The target was a bacterial addiction module antidote protein of the HigA family, whose members are the antitoxins of toxin–antitoxin pairs. The binder was a nanobody.

Target sequence: MRMHNPPHPGEIIREFCIAPLNLSVTEAADALGVTRKTLSTLLNGRSGISPEMALRLSKVFGRTPEGWLRLQLQFDLWKTQQSVDIRKLKRVEANV

Starting nanobody: EVQLVESGGGLVQPGGSLTLSCAASGFTVGDNPMAWYRQAPGKKRELVAGILSSGFTLYMDSVKGRFTISRDNAKNSVYLQMNSLRAEDTAVYYCAAIDPNRIIGGKLVYYWGQGTLVTVSS

Predicted structure:
């Protein structure tokens, strides 16, 4: 959330999970119980980590499901901050 | 020939600190993803920390806030600063690198060092 230009989680999965285990995308998809297309779409940044995918990633590659979702959160929040203008919004405060 | 040589492992008491070093040759550290993995007896090798070519860092949850990965491009080296060490951090630690320019059988080539032992015990 304080990250500047965080990578899409697909890059993390490719470089630090799939590659070090000497897996092809097809082999990794099989291990995760998903289609190659589903995994490829995630790795190429065209989809994000769903809660279900976070559970699968955690089981197969480690880390907590929450840790996987946090990577997606950081990417989404930074990306959205580049296009959403909230400067005119004001904090709602409680009057005594 | 790519070589990764770890150093800095040893015996340390709980709460102590160690700095692991990984010197690379035949491979440019600043241009490529680098990582530290560890393997405890009877367990699978797990990612501890990674650093992308962009400088983005990633940590496993149990070490976040205690460990710091960094690199020194002038020395072609990667470091792991380990603070507040615990018994569960006992493992052989491996430096690892991806060569994005080598793909064999549709798979990226991953290089590993020989490992350095870290023992955390009272």
């Amino acid at each position: 959330m304080r990250m500047h230009n965080p990578p899409h989680p697909g890059e993390i999965i490719r470089e630090f999970c799939i590659a070090p285990l000497n897996l092809s995308v097809t082999e990794a998809a099989d291990a995760l119980g998903v289609t190659r297309k589903t995994l490829s779409t995630l790795l190429n940044g065209r989809s994000g980590i769903s809660p279900e995918m976070a559970l699968r990633l955690s089981k197969v590659f480690g880390r907590t499901p929450e840790g996987w979702l946090r990577l997606q959160l950081q990417f989404d929040l930074w990306k959205t901050q580049q296009s959403v203008d909230i400067r005119k919004l004001k904090r709602v405060e409680a009057n005594v | 020939e790519v070589q990764l040589v770890e150093s800095g492992g040893g015996l340390v008491q709980p709460g102590g600190s160690l700095t692991l070093s990984c010197a690379a040759s035949g491979f440019t550290v600043g241009d490529n993803p680098m990582a530290w993995y560890r393997q405890a007896p009877g367990k699978k090798r797990e990612l501890v920390a990674g650093i992308l070519s962009s400088g983005f860092t990633l940590y496993m949850d149990s070490v976040k806030g205690r460990f710091t990965i960094s690199r020194d491009n002038a020395k072609n080296s990667v470091y792991l600063q380990m603070n507040s060490l615990r018994a569960e951090d006992t493992a052989v630690y491996y430096c690892a690198a991806i060569d994005p320019n080598r793909i064999i059988g549709g798979k990226l080539v991953y290089y590993w060092g020989q490992g350095t032992l870290v023992t955390v015990s009272s």

The largely helical site centred on target F16, with A19 and P20 extending its nonpolar surface. Nearby lay the acidic E11 and E15, a hydrophobic patch around P6, P7 and I12, and a more polar stretch from N22 to E27. Numbering is sequential along each chain, without an antibody scheme.

All structures and changes in binding were computed, and none was measured. Each variant was built on the best design so far, termed the template, and compared with it.

## Variant 1: F56I, Y59K

In CDR2, F56 lay against target M3, P6, P7 and I12, and the Y59 backbone hydrogen-bonded to target R63. The predicted consequence of F56I with Y59K was weaker binding. No reliable pose emerged, leaving the cause unresolved.

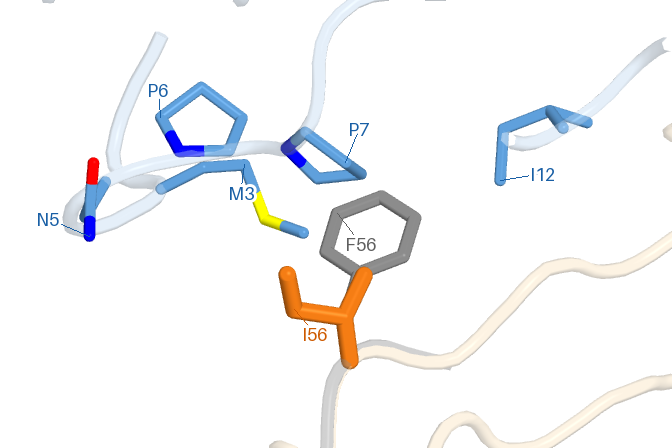
F56I is superimposed on the template's pose, with the old side chain gray, the new one orange and target residues, including P6, P7 and I12, blue. Throughout, dashed lines are the polar contacts of just the one model drawn; the description keeps to bonds found in a majority of the models.

## Variant 2: P33E, L52I, F56W

These replacements altered P33 (CDR1), which touched target F16, L52 (CDR2), which touched target P7, E11, E15 and F16, and F56 on the hydrophobic patch. Computed affinity turned out lower. The pose was uncertain, although the acidic target surface may have repelled a glutamate.

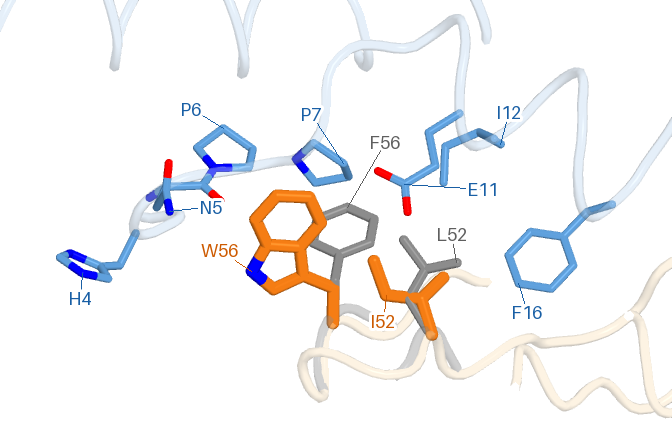
F56W and L52I are laid onto the template's pose near target P7, E11, I12 and F16.

## Variant 3: I51F, F56L

In CDR2, I51 only grazed target F16, whereas F56 covered the hydrophobic patch. In essence, I51F with F56L left predicted binding about where it was. L56 retained only target P6 and P7, and binder P33 lost target F16. Possibly in compensation, binder L52 reached target I12 and binder S53 hydrogen-bonded to target E15.

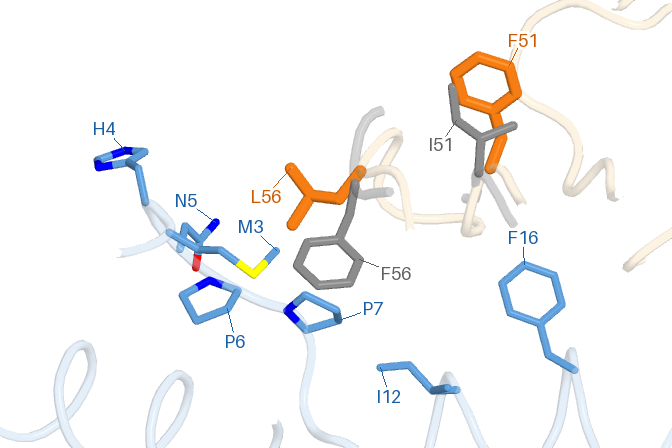
F56L and I51F appear with target P6, P7, I12 and F16.

## Variant 4: L58S, Y59W

L58 (CDR2) rested on target I12, R63 and L71, beside the backbone bond from Y59 to target R63. Modelled engagement waned with L58S and Y59W. No dependable pose was obtained, but serine plausibly offered too little nonpolar surface.

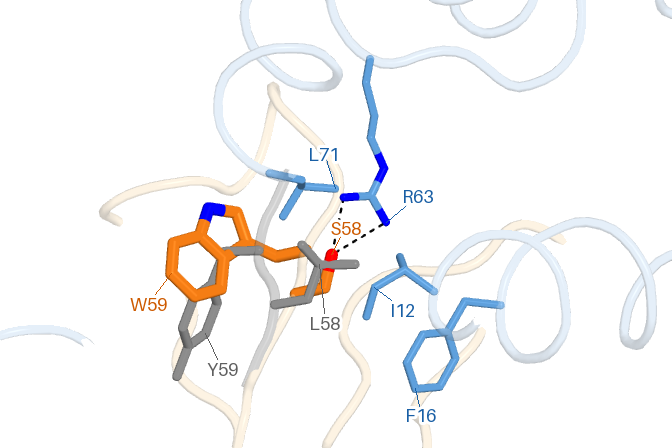
L58S and Y59W appear with target I12, F16, R63 and L71.

## Variant 5: F56Y, L58N

Both replacements added polarity to CDR2 residues that shared target I12. The expected consequence was poorer binding. The nanobody could not be placed reliably, and loss of the leucine's hydrophobic contacts was one possible cause.

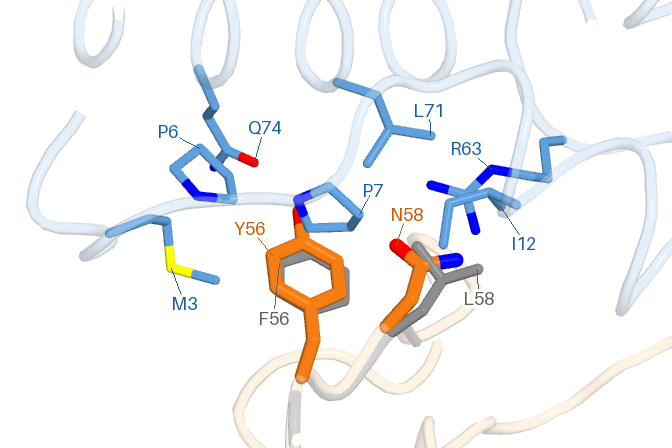
F56Y and L58N are overlaid on the template's pose beside target P7, I12, R63 and L71.

## Variant 6: P33L, L58Y

Larger residues replaced P33, against target F16, and L58, against target I12, R63 and L71. Predicted affinity proved lower. Crowding was conceivable, though no trustworthy pose was available to show it.

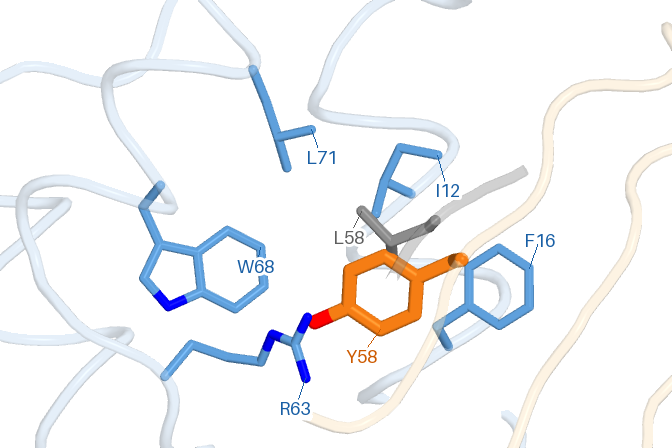
L58Y is shown among target I12, F16, R63, W68 and L71.

## Variant 7: G50F, I98N

G50 (CDR2) lay just within reach of target F16, and I98 (CDR3) contacted target E15. What G50F with I98N did was reduce computed binding. The geometry remained uncertain, but a ring may not have fitted where glycine had sat, or asparagine may have packed less well than isoleucine.

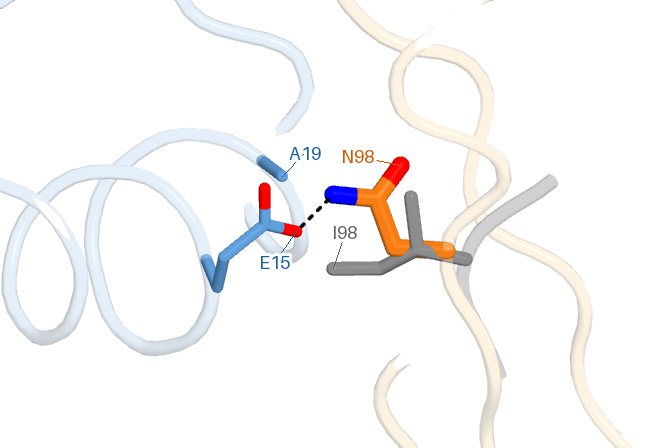
I98N is shown beside target E15 and A19.

## Variant 8: A35S, F56I

A35 (CDR1) touched target F16, and F56 the hydrophobic patch. Predicted engagement weakened with A35S and F56I, and no pose was well defined. Both variants containing F56I had fared worse, suggesting that a β-branched residue fitted poorly, though neither isolated it.

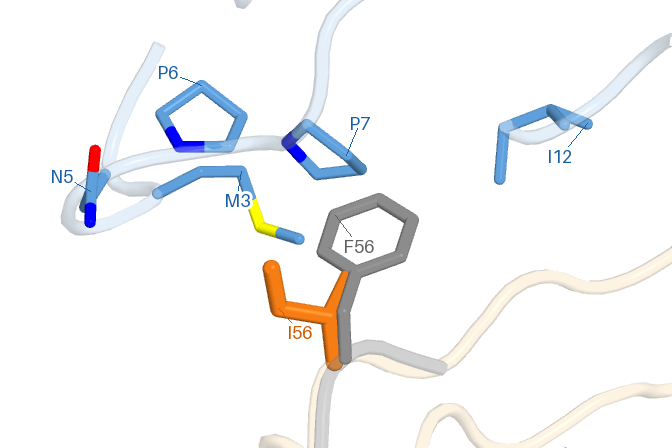
F56I is placed on the template's pose near target M3, P6, P7 and I12.

## Variant 9: F56Y, Y110F

F56Y added a hydroxyl at the hydrophobic patch. Y110F removed one from a CDR3 residue that lay on target A19 and P20 and hydrogen-bonded to the target E15 backbone. The predicted consequence was far better binding, and this variant became the template.

Y56 lost target I12 but hydrogen-bonded to Q74, while F110 kept only the nonpolar contacts. Binder L58 exchanged target L71 for F16, binder I98 also reached F16, and binder L108 met target R14. Shedding the hydroxyl at 110 may have let CDR3 settle more closely, but the two replacements were not separated.

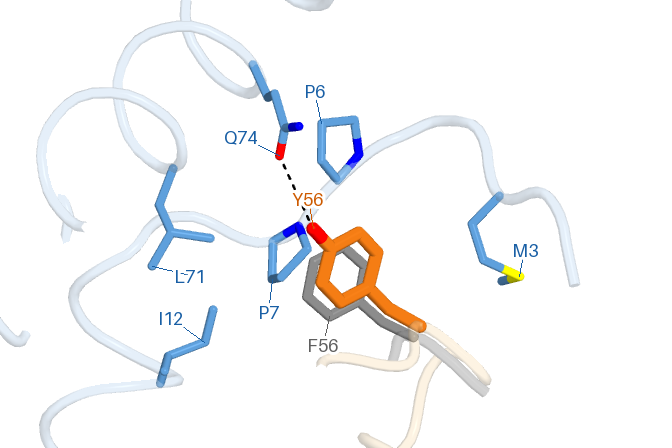
F56Y appears with target M3, P6, P7, I12 and Q74.

## Variant 10: A35L, P100Y

A35 contacted target F16, and P100 (CDR3) scarcely met target E15. Computed affinity following A35L and P100Y turned out about the same, and the template was retained. L35 still touched target F16, and binder Y100 and S53 hydrogen-bonded to target E15, S53 also to E11. However, the pose shifted, separating binder P33 and Y37 from their target partners, which perhaps cancelled the gains.

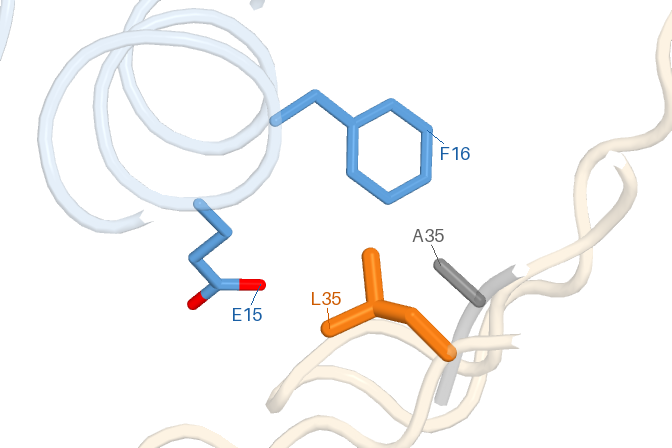
A35L is shown with target E15 and F16.

## Variant 11: P33K, L108V

P33 adjoined target F16, while L108 (CDR3) spanned target R14, E15 and A19. The net effect of P33K with L108V was to reduce predicted binding. K33 formed salt bridges with target E11 and E15 but left F16, and V108 lost target E15. The charge pairs apparently did not repay the lost packing.

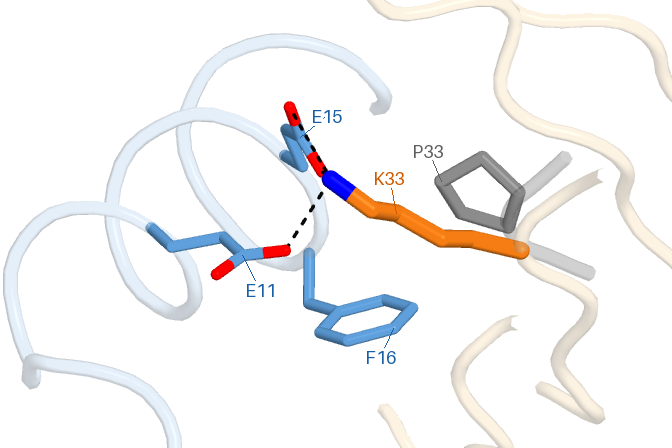
P33K is shown with target E11, E15 and F16.

## Variant 12: K107S, F110V

K107 (CDR3) ran along target N22, L23 and S24, bonding to the N22 backbone and forming a salt bridge with E27. F110 covered target A19 and P20. Modelled engagement intensified with K107S and F110V, and both were carried forward.

S107 touched target N22 and hydrogen-bonded to the L23 backbone, while V110 kept both partners, suggesting that a ring was unnecessary. With the salt bridge gone and binder L47 no longer on target F16, the contacts did not explain the gain.

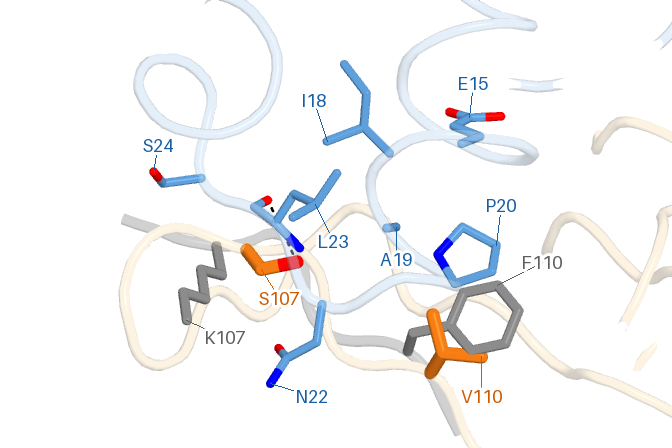
K107S and F110V appear with target A19, P20, N22, L23 and S24.

## Variant 13: Y56R, G106F

Y56 contacted target M3, P6, P7 and Q74, and G106 (CDR3) skimmed target L23, S24 and V25. The computed consequence of Y56R with G106F was far worse binding. No credible pose resulted. Charge on the hydrophobic patch or bulk in place of a loop glycine could have been responsible.

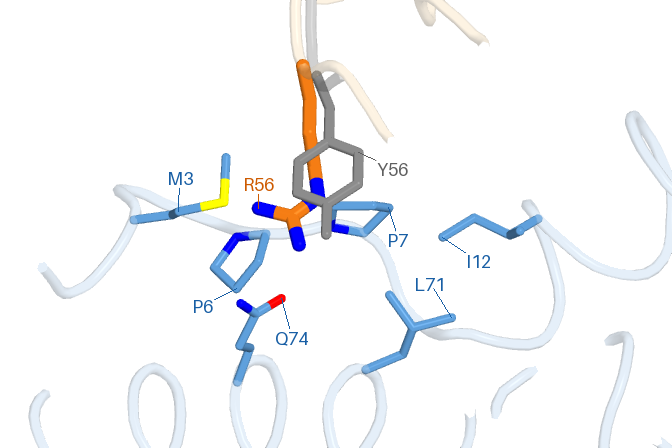
Y56R is superimposed on the template's pose near target M3, P6, P7 and Q74.

## Variant 14: L52K, Y56F, S107K

L52K replaced a leucine touching target P7, E11 and F16. Y56F and S107K restored starting residues at positions then hydrogen-bonded to target Q74 and L23, respectively. Predicted affinity turned out higher, making this the template.

K52 kept target P7 and F16 while forming salt bridges with E11 and E15, so lysine probably suited this boundary by offering both an aliphatic stem and a charged tip. Credit could not be assigned singly, since F56 regained target I12, K107 regained target E27, and binder L47 returned to target F16. Binder K64 also approached the like-charged target R70.

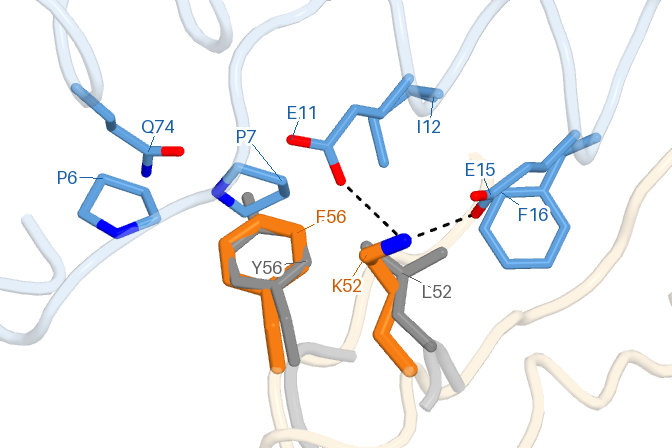
Y56F and L52K appear with target P7, E11, I12, E15 and F16.

## Variant 15: G50N, K107Y, L108Y

G50 bordered target F16, K107 paired with target E27, and L108 lay across target R14, E15 and A19. What the three replacements did was lower expected binding. N50 contacted target F16, Y107 hydrogen-bonded to target E27, and Y108 exchanged target E15 for I18. Because serine had been tolerated at 107, the lost salt bridge seemed an incomplete explanation, and a polar amide against target F16 may have contributed.

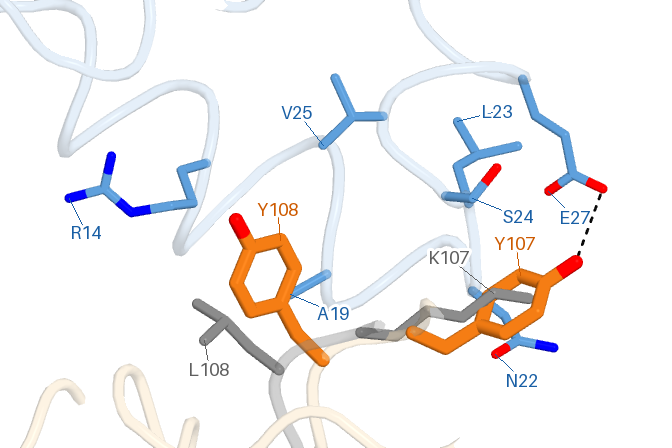
K107Y and L108Y appear with target R14, A19, N22, S24 and E27.

## Variant 16: P33A, F56W

P33 touched target E15 and F16, and F56 touched target P6, P7 and I12. Predicted engagement persisted essentially unchanged with P33A and F56W, so the template stood. A33 kept target F16, while W56 lost target P6 but added R2 and L71, apparently an even exchange.

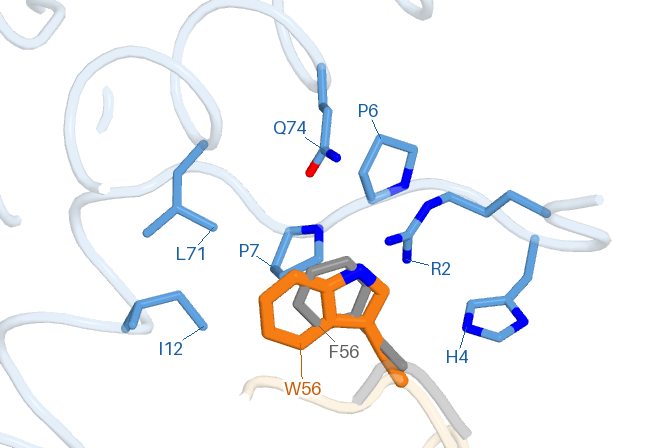
F56W is shown with target R2, P6, P7, I12 and L71.

## The resulting design

Variant 14 was the best overall. It differed from the start only by L52K and Y110V, yet was predicted to bind far better, with a confidently modelled interface.

Final nanobody: EVQLVESGGGLVQPGGSLTLSCAASGFTVGDNPMAWYRQAPGKKRELVAGIKSSGFTLYMDSVKGRFTISRDNAKNSVYLQMNSLRAEDTAVYYCAAIDPNRIIGGKLVVYWGQGTLVTVSS

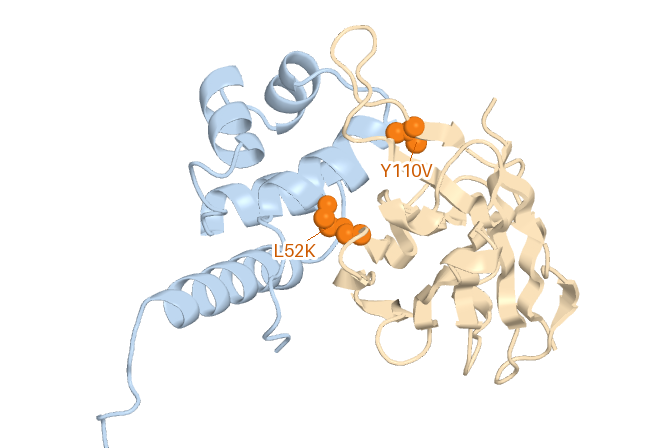
The final complex is shown with the target pale blue, the binder pale orange and side chains differing from the start as orange spheres.

The predictions favored a largely nonpolar enclosure of target F16 by binder P33, A35, L47, L58 and I98, with binder Y37 bonding to its backbone. Binder L108, V110 and W112 continued this surface over target A19 and P20, and position 110 fared best in designs with phenylalanine or valine. The hydrophobic patch suited an aromatic residue at binder position 56, although leucine was tolerated. At the edges, the best design paired binder K52 with target E11 and E15 and binder K107 with target E27, though serine also served at 107. Binder Y59 and D61 hydrogen-bonded to target R63 and T64.

The predictions disfavored variants with charged or larger residues at binder position 33, isoleucine or arginine at 56, or replacements of G50, L58, I98, G106 or L108, although all were tested alongside other changes. Added polar contacts appeared useful chiefly when the packing around target F16 survived.